The starting design was a 120-residue nanobody modelled against barrier-to-autointegration factor 1, a small DNA-binding protein.

Target sequence: MSGMSEKFKNFVAESMGDKDATELPGIGSMLAERLTEAGFEKAYHVLGQFLVFGKDEDLFVMWLTESFQASFGQALDCYDCLYRWCDLFL

Starting nanobody: EVQLVESGGGLVQPGGSLTLSCAASGSTVDSYDMAWYRQAPGKKRELVAEITRAGRRYYMDSVKGRFTISRDNAKNSVYLQMNSLRAEDTAVYYCAADDGYSSSDDLDHWGQGTLVTVSS

The predicted pose of the binder on its target:
């Protein structure tokens, strides 16, 4: 795919608001449950951690894969979306 | 629906090598992000290596430089070349496929596992 899923396009089309973490590309119901257990229920919680890492891909991907058992592809999809969203709105 | 069968596990001495194979049927491997996970007794399952549809490769830190993931679309298979094996690599290794960006975004396709034992 030359870049963006519909989930990706929908997320970056507007401000984040109060969206749940499941609205981020790569975050399905099972990963979102694990994230919620650690206090990351909302998309803005995941954004917060992304920003704490300084938008570093390796740190963000390692965090999702090692702490929440995300696949690399899932973590990359989430990373790419948050990076693009930040580029458009911050 | 894709079905996955692992092979190539066995007993090997420290420093040795093994190649794991994951044969797919029912769909083509180039439609999925393909991954190897492992689980040792009493431990959480952990992502070892992954190759995305776009061909990006990921390795956990402890296997970087020792393991190589590859995909052969003609054989509809994914491989994990494991070199310089250590006792801590002992685990059941599972092949998994992620078919993408459904609303669930969950890993639904797993093989049965193949046991790798690294022992003197």
């Amino acid at each position: 795919m030359s870049g963006m899923s519909e989930k990706f396009k929908n997320f970056v089309a507007e401000s984040m608001g109060d969206k749940d973490a499941t609205e981020l590309p790569g975050i399905g119901s099972m990963l979102a449950e694990r994230l919620t257990e650690a206090g990351f229920e909302k998309a803005y919680h995941v954004l917060g951690q992304f920003l704490v890492f300084g938008k570093d891909e390796d740190l963000f991907v390692m965090w999702l894969t090692e702490s929440f058992q995300a696949s690399f592809g899932q973590a990359l999809d989430c990373y790419d979306c948050l990076y693009r969203w930040c580029d458009l709105f911050l | 629906e894709v079905q996955l069968v692992e092979s190539g596990g066995g007993l090997v001495q420290p420093g040795g090598s093994l190649t794991l194979s994951c044969a797919a049927s029912g769909s083509t491997v180039d439609s999925y992000d393909m991954a190897w996970y492992r689980q040792a007794p009493g431990k959480k399952r952990e992502l070892v290596a992954e190759i995305t549809r776009a061909g990006r490769r990921y390795y956990m830190d402890s296997v970087k430089g020792r393991f190589t993931i590859s995909r052969d679309n003609a054989k509809n298979s994914v491989y994990l070349q494991m070199n310089s094996l250590r006792a801590e690599d002992t685990a059941v290794y599972y092949c998994a496929a992620d078919d993408g960006y459904s609303s669930s975004d969950d890993l639904d396709h797993w093989g049965q596992g193949t046991l790798v034992t690294v022992s003197s």

All structures and binding outcomes here were computed, with no experimental affinity data behind them. Residues are numbered sequentially along each chain, not by an antibody scheme.

The nanobody sat on two patches of the target. At one, framework L47 and CDR2 residues E50, T52, R56 and Y58 surrounded target F72, with R56 also forming a salt bridge to target E57. At the other, CDR3 residue D105 paired with target K7 and hydrogen-bonded to target G26 and Q74, while its neighbour D106 engaged target S29 and M30. Each design was made from, and compared with, the best nanobody so far, called the template.

## Design 1

R56Q, D98G and D106G in the binder were expected to lower affinity sharply. No reliable binding mode emerged. Glutamine removed the charge facing target E57, and G106 had no side chain to bond with target S29 and M30. The glycines may also have loosened CDR3.

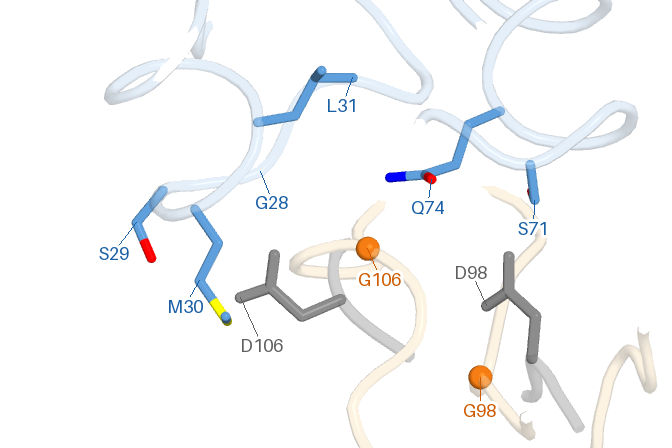
D106G and D98G near target S29, M30, S71 and Q74, with old side chains gray, new ones orange and target residues blue. These views use one predicted model apiece and draw its polar contacts as dashes; some don't hold up in repeat predictions, and the text doesn't count them.

## Design 2

With T52I, D106N and L107I, the predicted interaction was favoured. I52 offered target F72 a more hydrophobic partner. N106 kept the hydrogen bonds to target S29 and M30, so these needed no negative charge, and also lay against target G28. I107 rested on target Q74, which leucine had only grazed, and binder D105 gained a backbone-to-backbone hydrogen bond with target G28. The contributions could not be separated, and all three mutations entered the template.

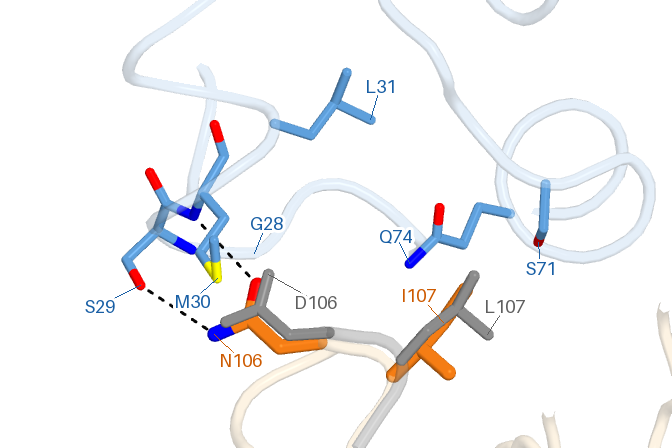
D106N and L107I near target G28, S29, M30 and Q74.

## Design 3

The modelled grip of the D33I, I52Y, R56I and I107L variant was far looser. It could not be placed with confidence. I56 could not pair with target E57, and tyrosine may have crowded target F72. Binder D33 had been peripheral, and L107 restored a previously tolerated residue.

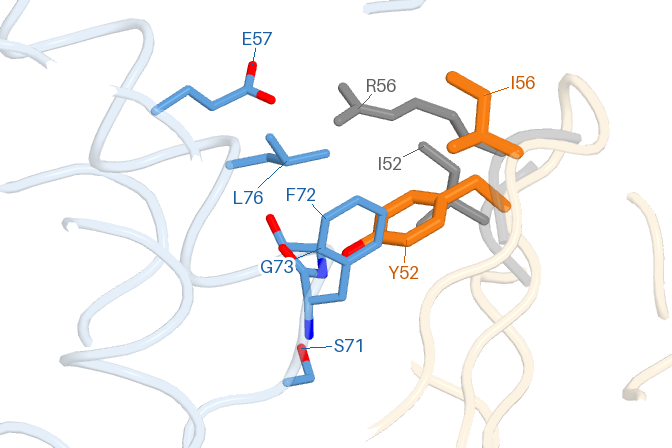
I52Y and R56I overlaid on the template pose, near target E57, F72 and L76.

## Design 4

Against the template, R56A, D98S, S104Y and I107R were predicted to be far worse. The binding orientation became uncertain. Alanine removed the salt bridge to target E57, while bulkier residues replaced binder S104, beside target G28 and S29, and binder I107, against target Q74. Either lost charge pairing or crowding could have contributed.

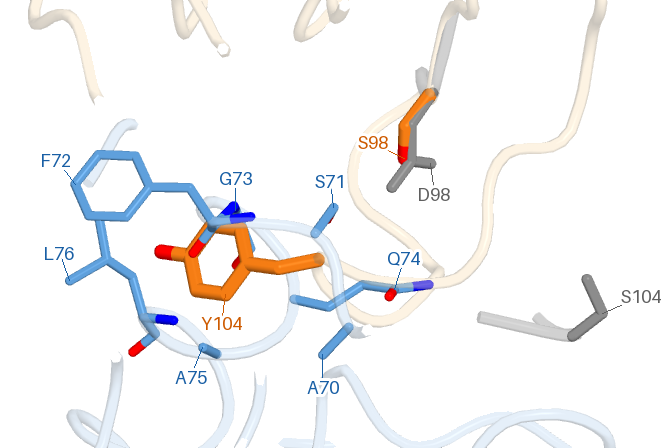
S104Y and D98S overlaid on the template pose, with target S71, F72 and Q74.

## Design 5

Checked in silico, D98G, S104E and D105F looked like a major downgrade. No dependable complex was obtained. Binder D98 and S104 had made only light contact, so the likeliest cause was F105, which could reproduce neither the salt bridge to target K7 nor the side-chain hydrogen bond to target G26.

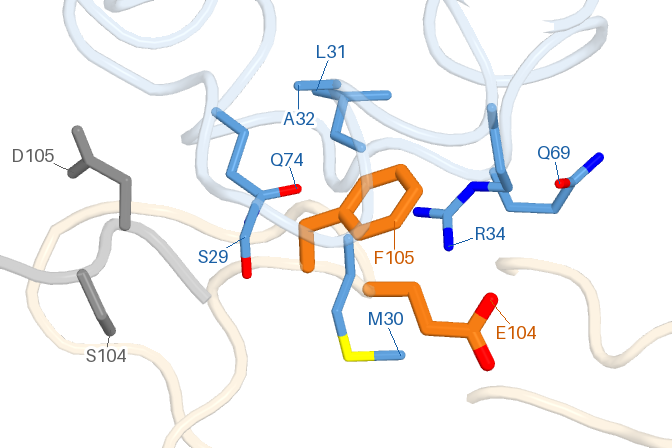
D105F and S104E overlaid on the template pose, with target S29, M30 and Q74.

## Design 6

Y58Q, S104R, D105N and I107Q were expected to reduce affinity greatly. The nanobody found no convincing position. The mutations removed an aromatic ring from beside target T65 and F72, neutralised the partner of target K7 and made the contact with target Q74 polar.

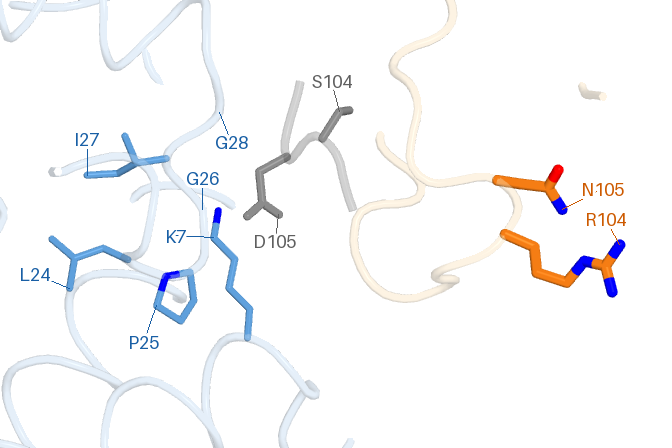
D105N and S104R overlaid on the template pose, near target K7, G26 and G28.

## Design 7

Under I52T, Y58R and D105S, the computed interaction was strongly disfavoured. Its geometry was unresolved. T52 had been tolerated in the starting design, which pointed towards the other mutations: arginine replaced the ring against target F72, and serine lacked the charge to pair with target K7.

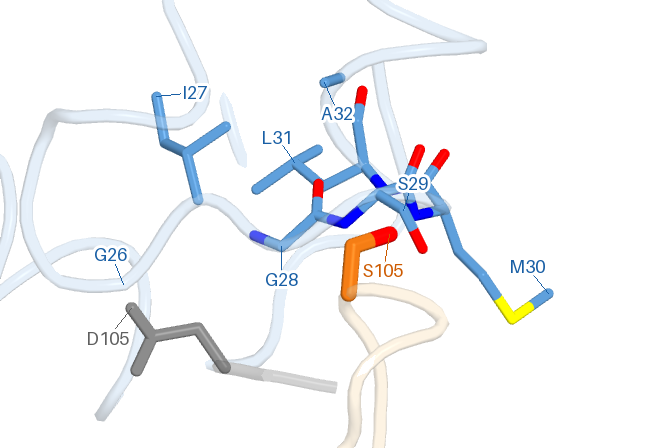
D105S overlaid on the template pose, near target G26, I27 and G28.

## Design 8

The Y58R, S104Y and N106Y variant had a much weaker predicted hold. No trustworthy arrangement was found. Binder N106 had fitted closely against the backbone of target S29 and M30, where tyrosine was probably too large, and Y58R again removed an aromatic neighbour of target F72.

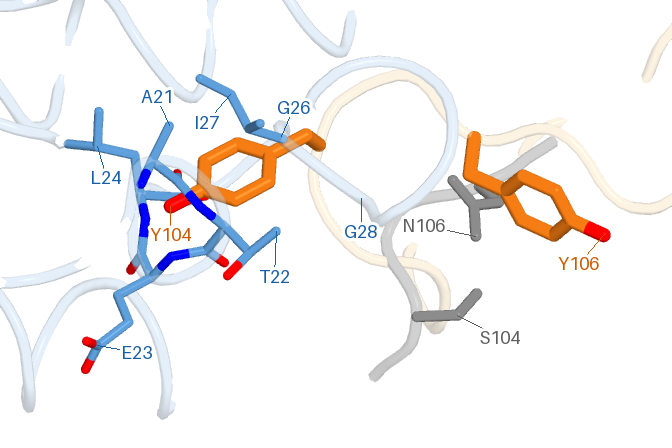
N106Y and S104Y overlaid on the template pose, with target G26, I27 and G28.

## Design 9

Relative to the template, E50D, R56E, S104N and D105E were computed to be far worse. The complex was poorly defined. E56 put a negative charge where arginine had faced target E57. E50D and D105E preserved charge but altered reach, which may have disrupted hydrogen bonds to the target backbone at F72, G73 and G26.

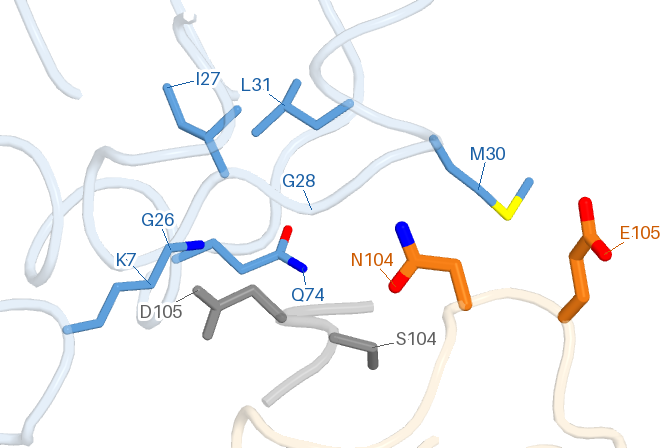
D105E and S104N overlaid on the template pose, near target K7, G26 and Q74.

## Design 10

In the model, E50S and N106T amounted to a severe downgrade. Placement on the target was unreliable. Both replacements were polar, but serine was probably too short to reach the backbone of target F72 and G73, and threonine lacked the amide that had engaged target S29 and M30.

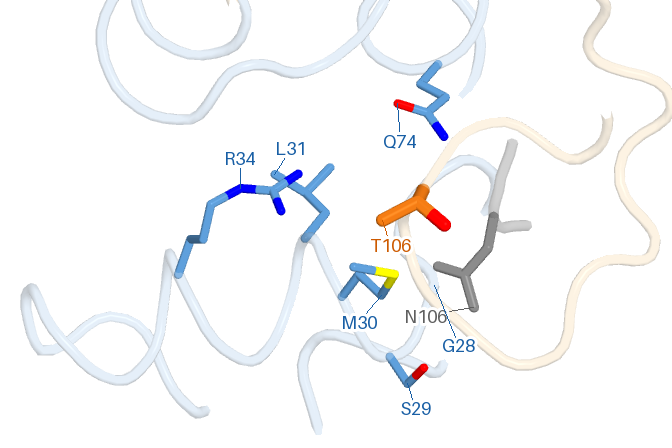
N106T overlaid on the template pose, near target G28, S29 and M30.

## Design 11

R56Y, D105G and N106D were expected to weaken binding substantially. No credible binding mode remained. Because D106 had been accommodated at the start, the more plausible cause was the removal of the charged partners of target E57 and K7, which affected both patches at once.

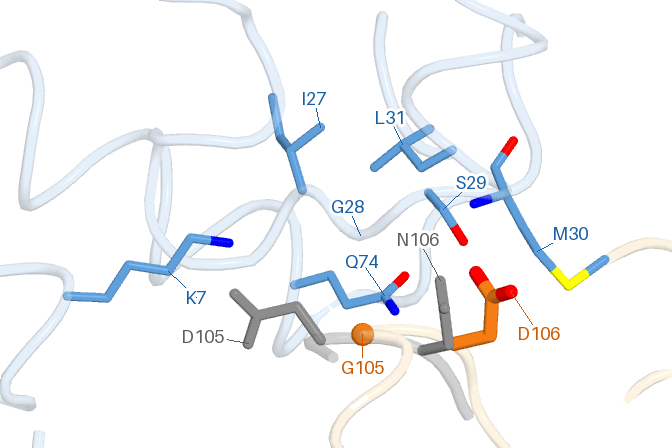
D105G and N106D overlaid on the template pose, near target K7, S29 and M30.

## Design 12

With Y101R and D105S, binding was predicted to be heavily disfavoured. The nanobody had no clear orientation. The tyrosine that had hydrogen-bonded to target S2 was gone, as was the carboxylate facing target K7. A more positive CDR3 may have suited that lysine poorly.

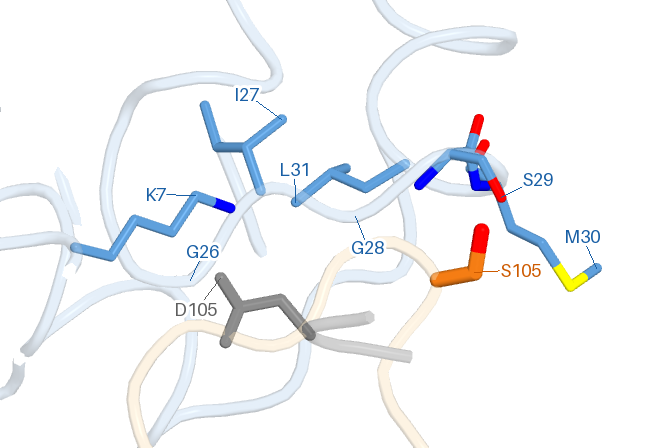
D105S overlaid on the template pose, near target K7, G26 and G28.

## Design 13

The computed grip of the D33N, D105N and N106D variant was looser than the template's. Here the complex stayed defined. N105 still bonded to target G26 and Q74, but the salt bridge to target K7 became a hydrogen bond, and the backbone bond to target G28 disappeared. Binder N33 and D106 kept their predecessors' contacts. This suggested a role for charge at position 105, although that mutation was not isolated. Design 2 remained the template.

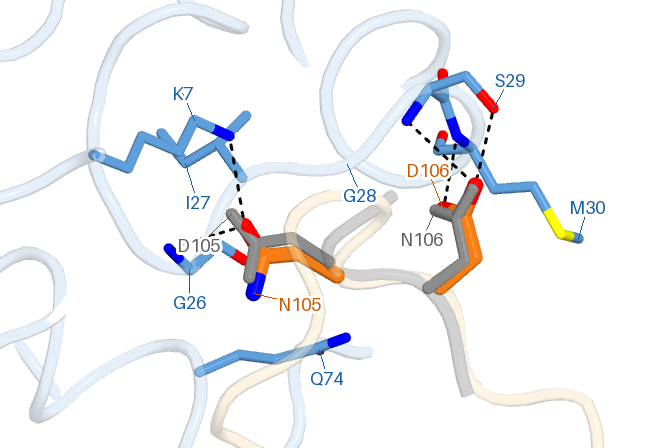
D105N and N106D near target K7, G26, S29 and M30.

## Design 14

Compared with the template, D30S and R57I were predicted to be better. Binder position 30, in CDR1, made no stable target contact before or after, and binder I57 only brushed target F72, which arginine had not steadily touched. The contacts did not explain the gain. Both mutations were carried forward.

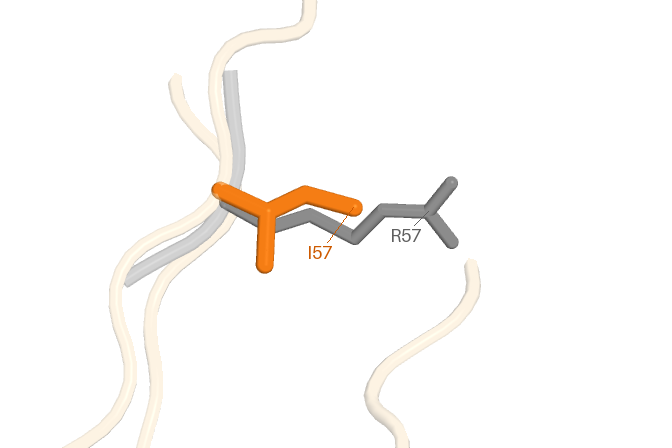
R57I, with no target residue close enough to be drawn.

## Design 15

Assessed computationally, A54S, G100P, Y101G and I107T looked like an upgrade. T107 replaced a nonpolar contact with a hydrogen bond to target Q74, and binder D98 gained one to target S71. Binder S54, P100 and G101 made no lasting contact, though proline may have helped shape CDR3. In exchange, binder D105 lost its backbone bond to target G28 and lay near the like-charged target D77. No single mutation could be credited, and all four joined the template.

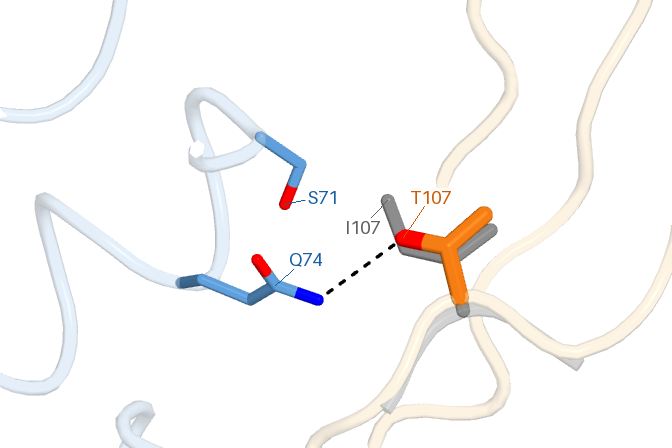
I107T near target S71 and Q74.

## Design 16

E50T, Y58V and S104N were expected to cut affinity steeply. The interface could not be modelled reliably. Threonine probably fell short of the backbone of target F72 and G73, while valine offered neither a hydroxyl for target T65 nor a ring for target F72.

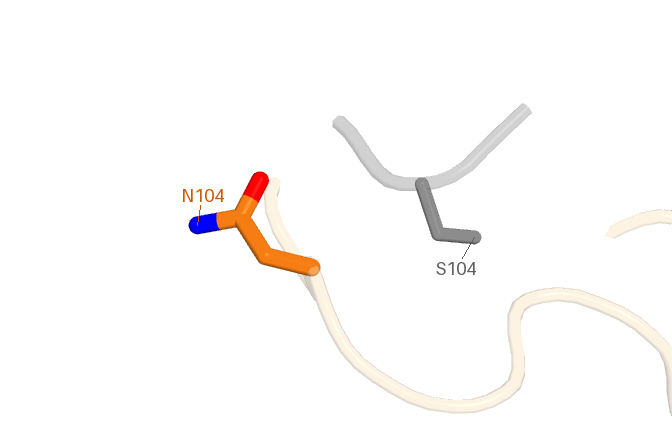
S104N overlaid on the template pose, with no target residue near enough to be drawn.

## Design 17

Under I52W, R56N, I57V and N106T, the predicted interaction was strongly disfavoured. No well-supported complex emerged. Tryptophan may have crowded target F72, asparagine could not form the salt bridge to target E57, and threonine may have fitted target S29 and M30 poorly.

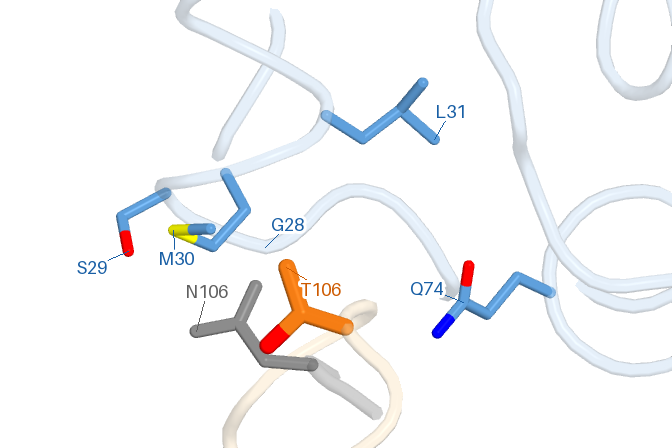
N106T overlaid on the template pose, with target S29, M30 and L31.

## Design 18

The I52V and S54D variant's modelled hold was far looser. Its position on the target was uncertain. Valine trimmed the side chain against target F72, yet similarly sized threonine had been tolerated, and binder S54 had made no steady contact. The contacts therefore left the loss unexplained, although the added negative charge may have mattered.

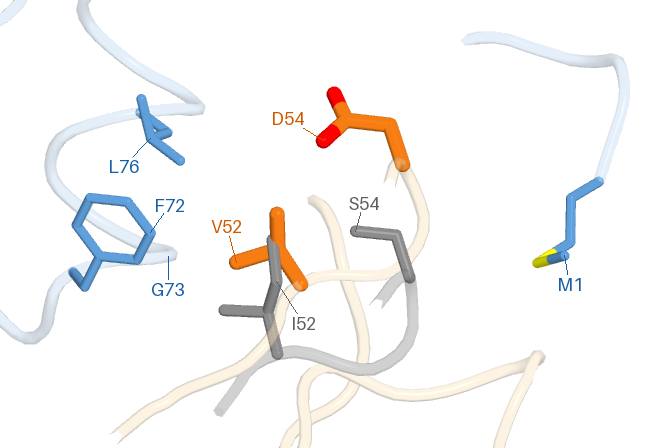
I52V and S54D near target F72, G73 and L76.

## Best design and target preferences

Design 15 was the best overall, carrying D30S, T52I, A54S, R57I, G100P, Y101G, D106N and L107T relative to the start. It was predicted to be far better than the starting nanobody, with moderate confidence in its interface.

Final nanobody: EVQLVESGGGLVQPGGSLTLSCAASGSTVSSYDMAWYRQAPGKKRELVAEIIRSGRIYYMDSVKGRFTISRDNAKNSVYLQMNSLRAEDTAVYYCAADDPGSSSDNTDHWGQGTLVTVSS

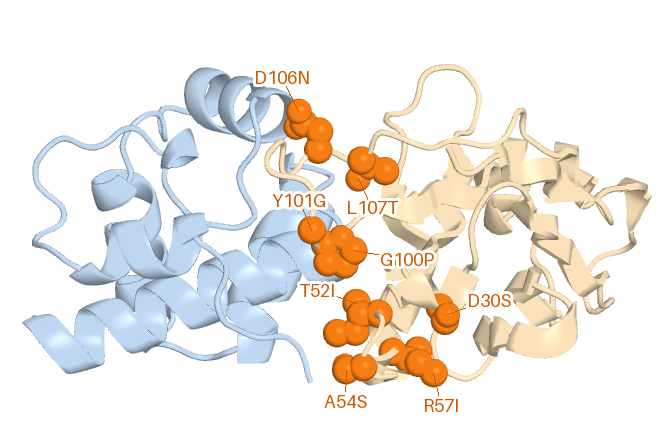
The final complex, with the target pale blue, the binder pale orange and side chains that differ from the start as orange spheres.

The predictions favoured a hydrophobic surround for target F72, built from binder L47, I52 and Y58, with glutamate at 50 reaching the target backbone and arginine at 56 pairing with target E57. In CDR3 they favoured aspartate at 105 for target K7 and G26, a compact hydrogen-bonding residue such as asparagine at 106 for target S29 and M30, and polar D98 and T107 for target S71 and Q74.

Every design that replaced binder E50, R56, Y58 or D105 fared worse, although always with other mutations present. With that caveat, the predictions argued against removing either salt bridge, changing the reach of side chains that bond to the target backbone, or placing large aromatic residues at binder positions 52 and 104 to 106.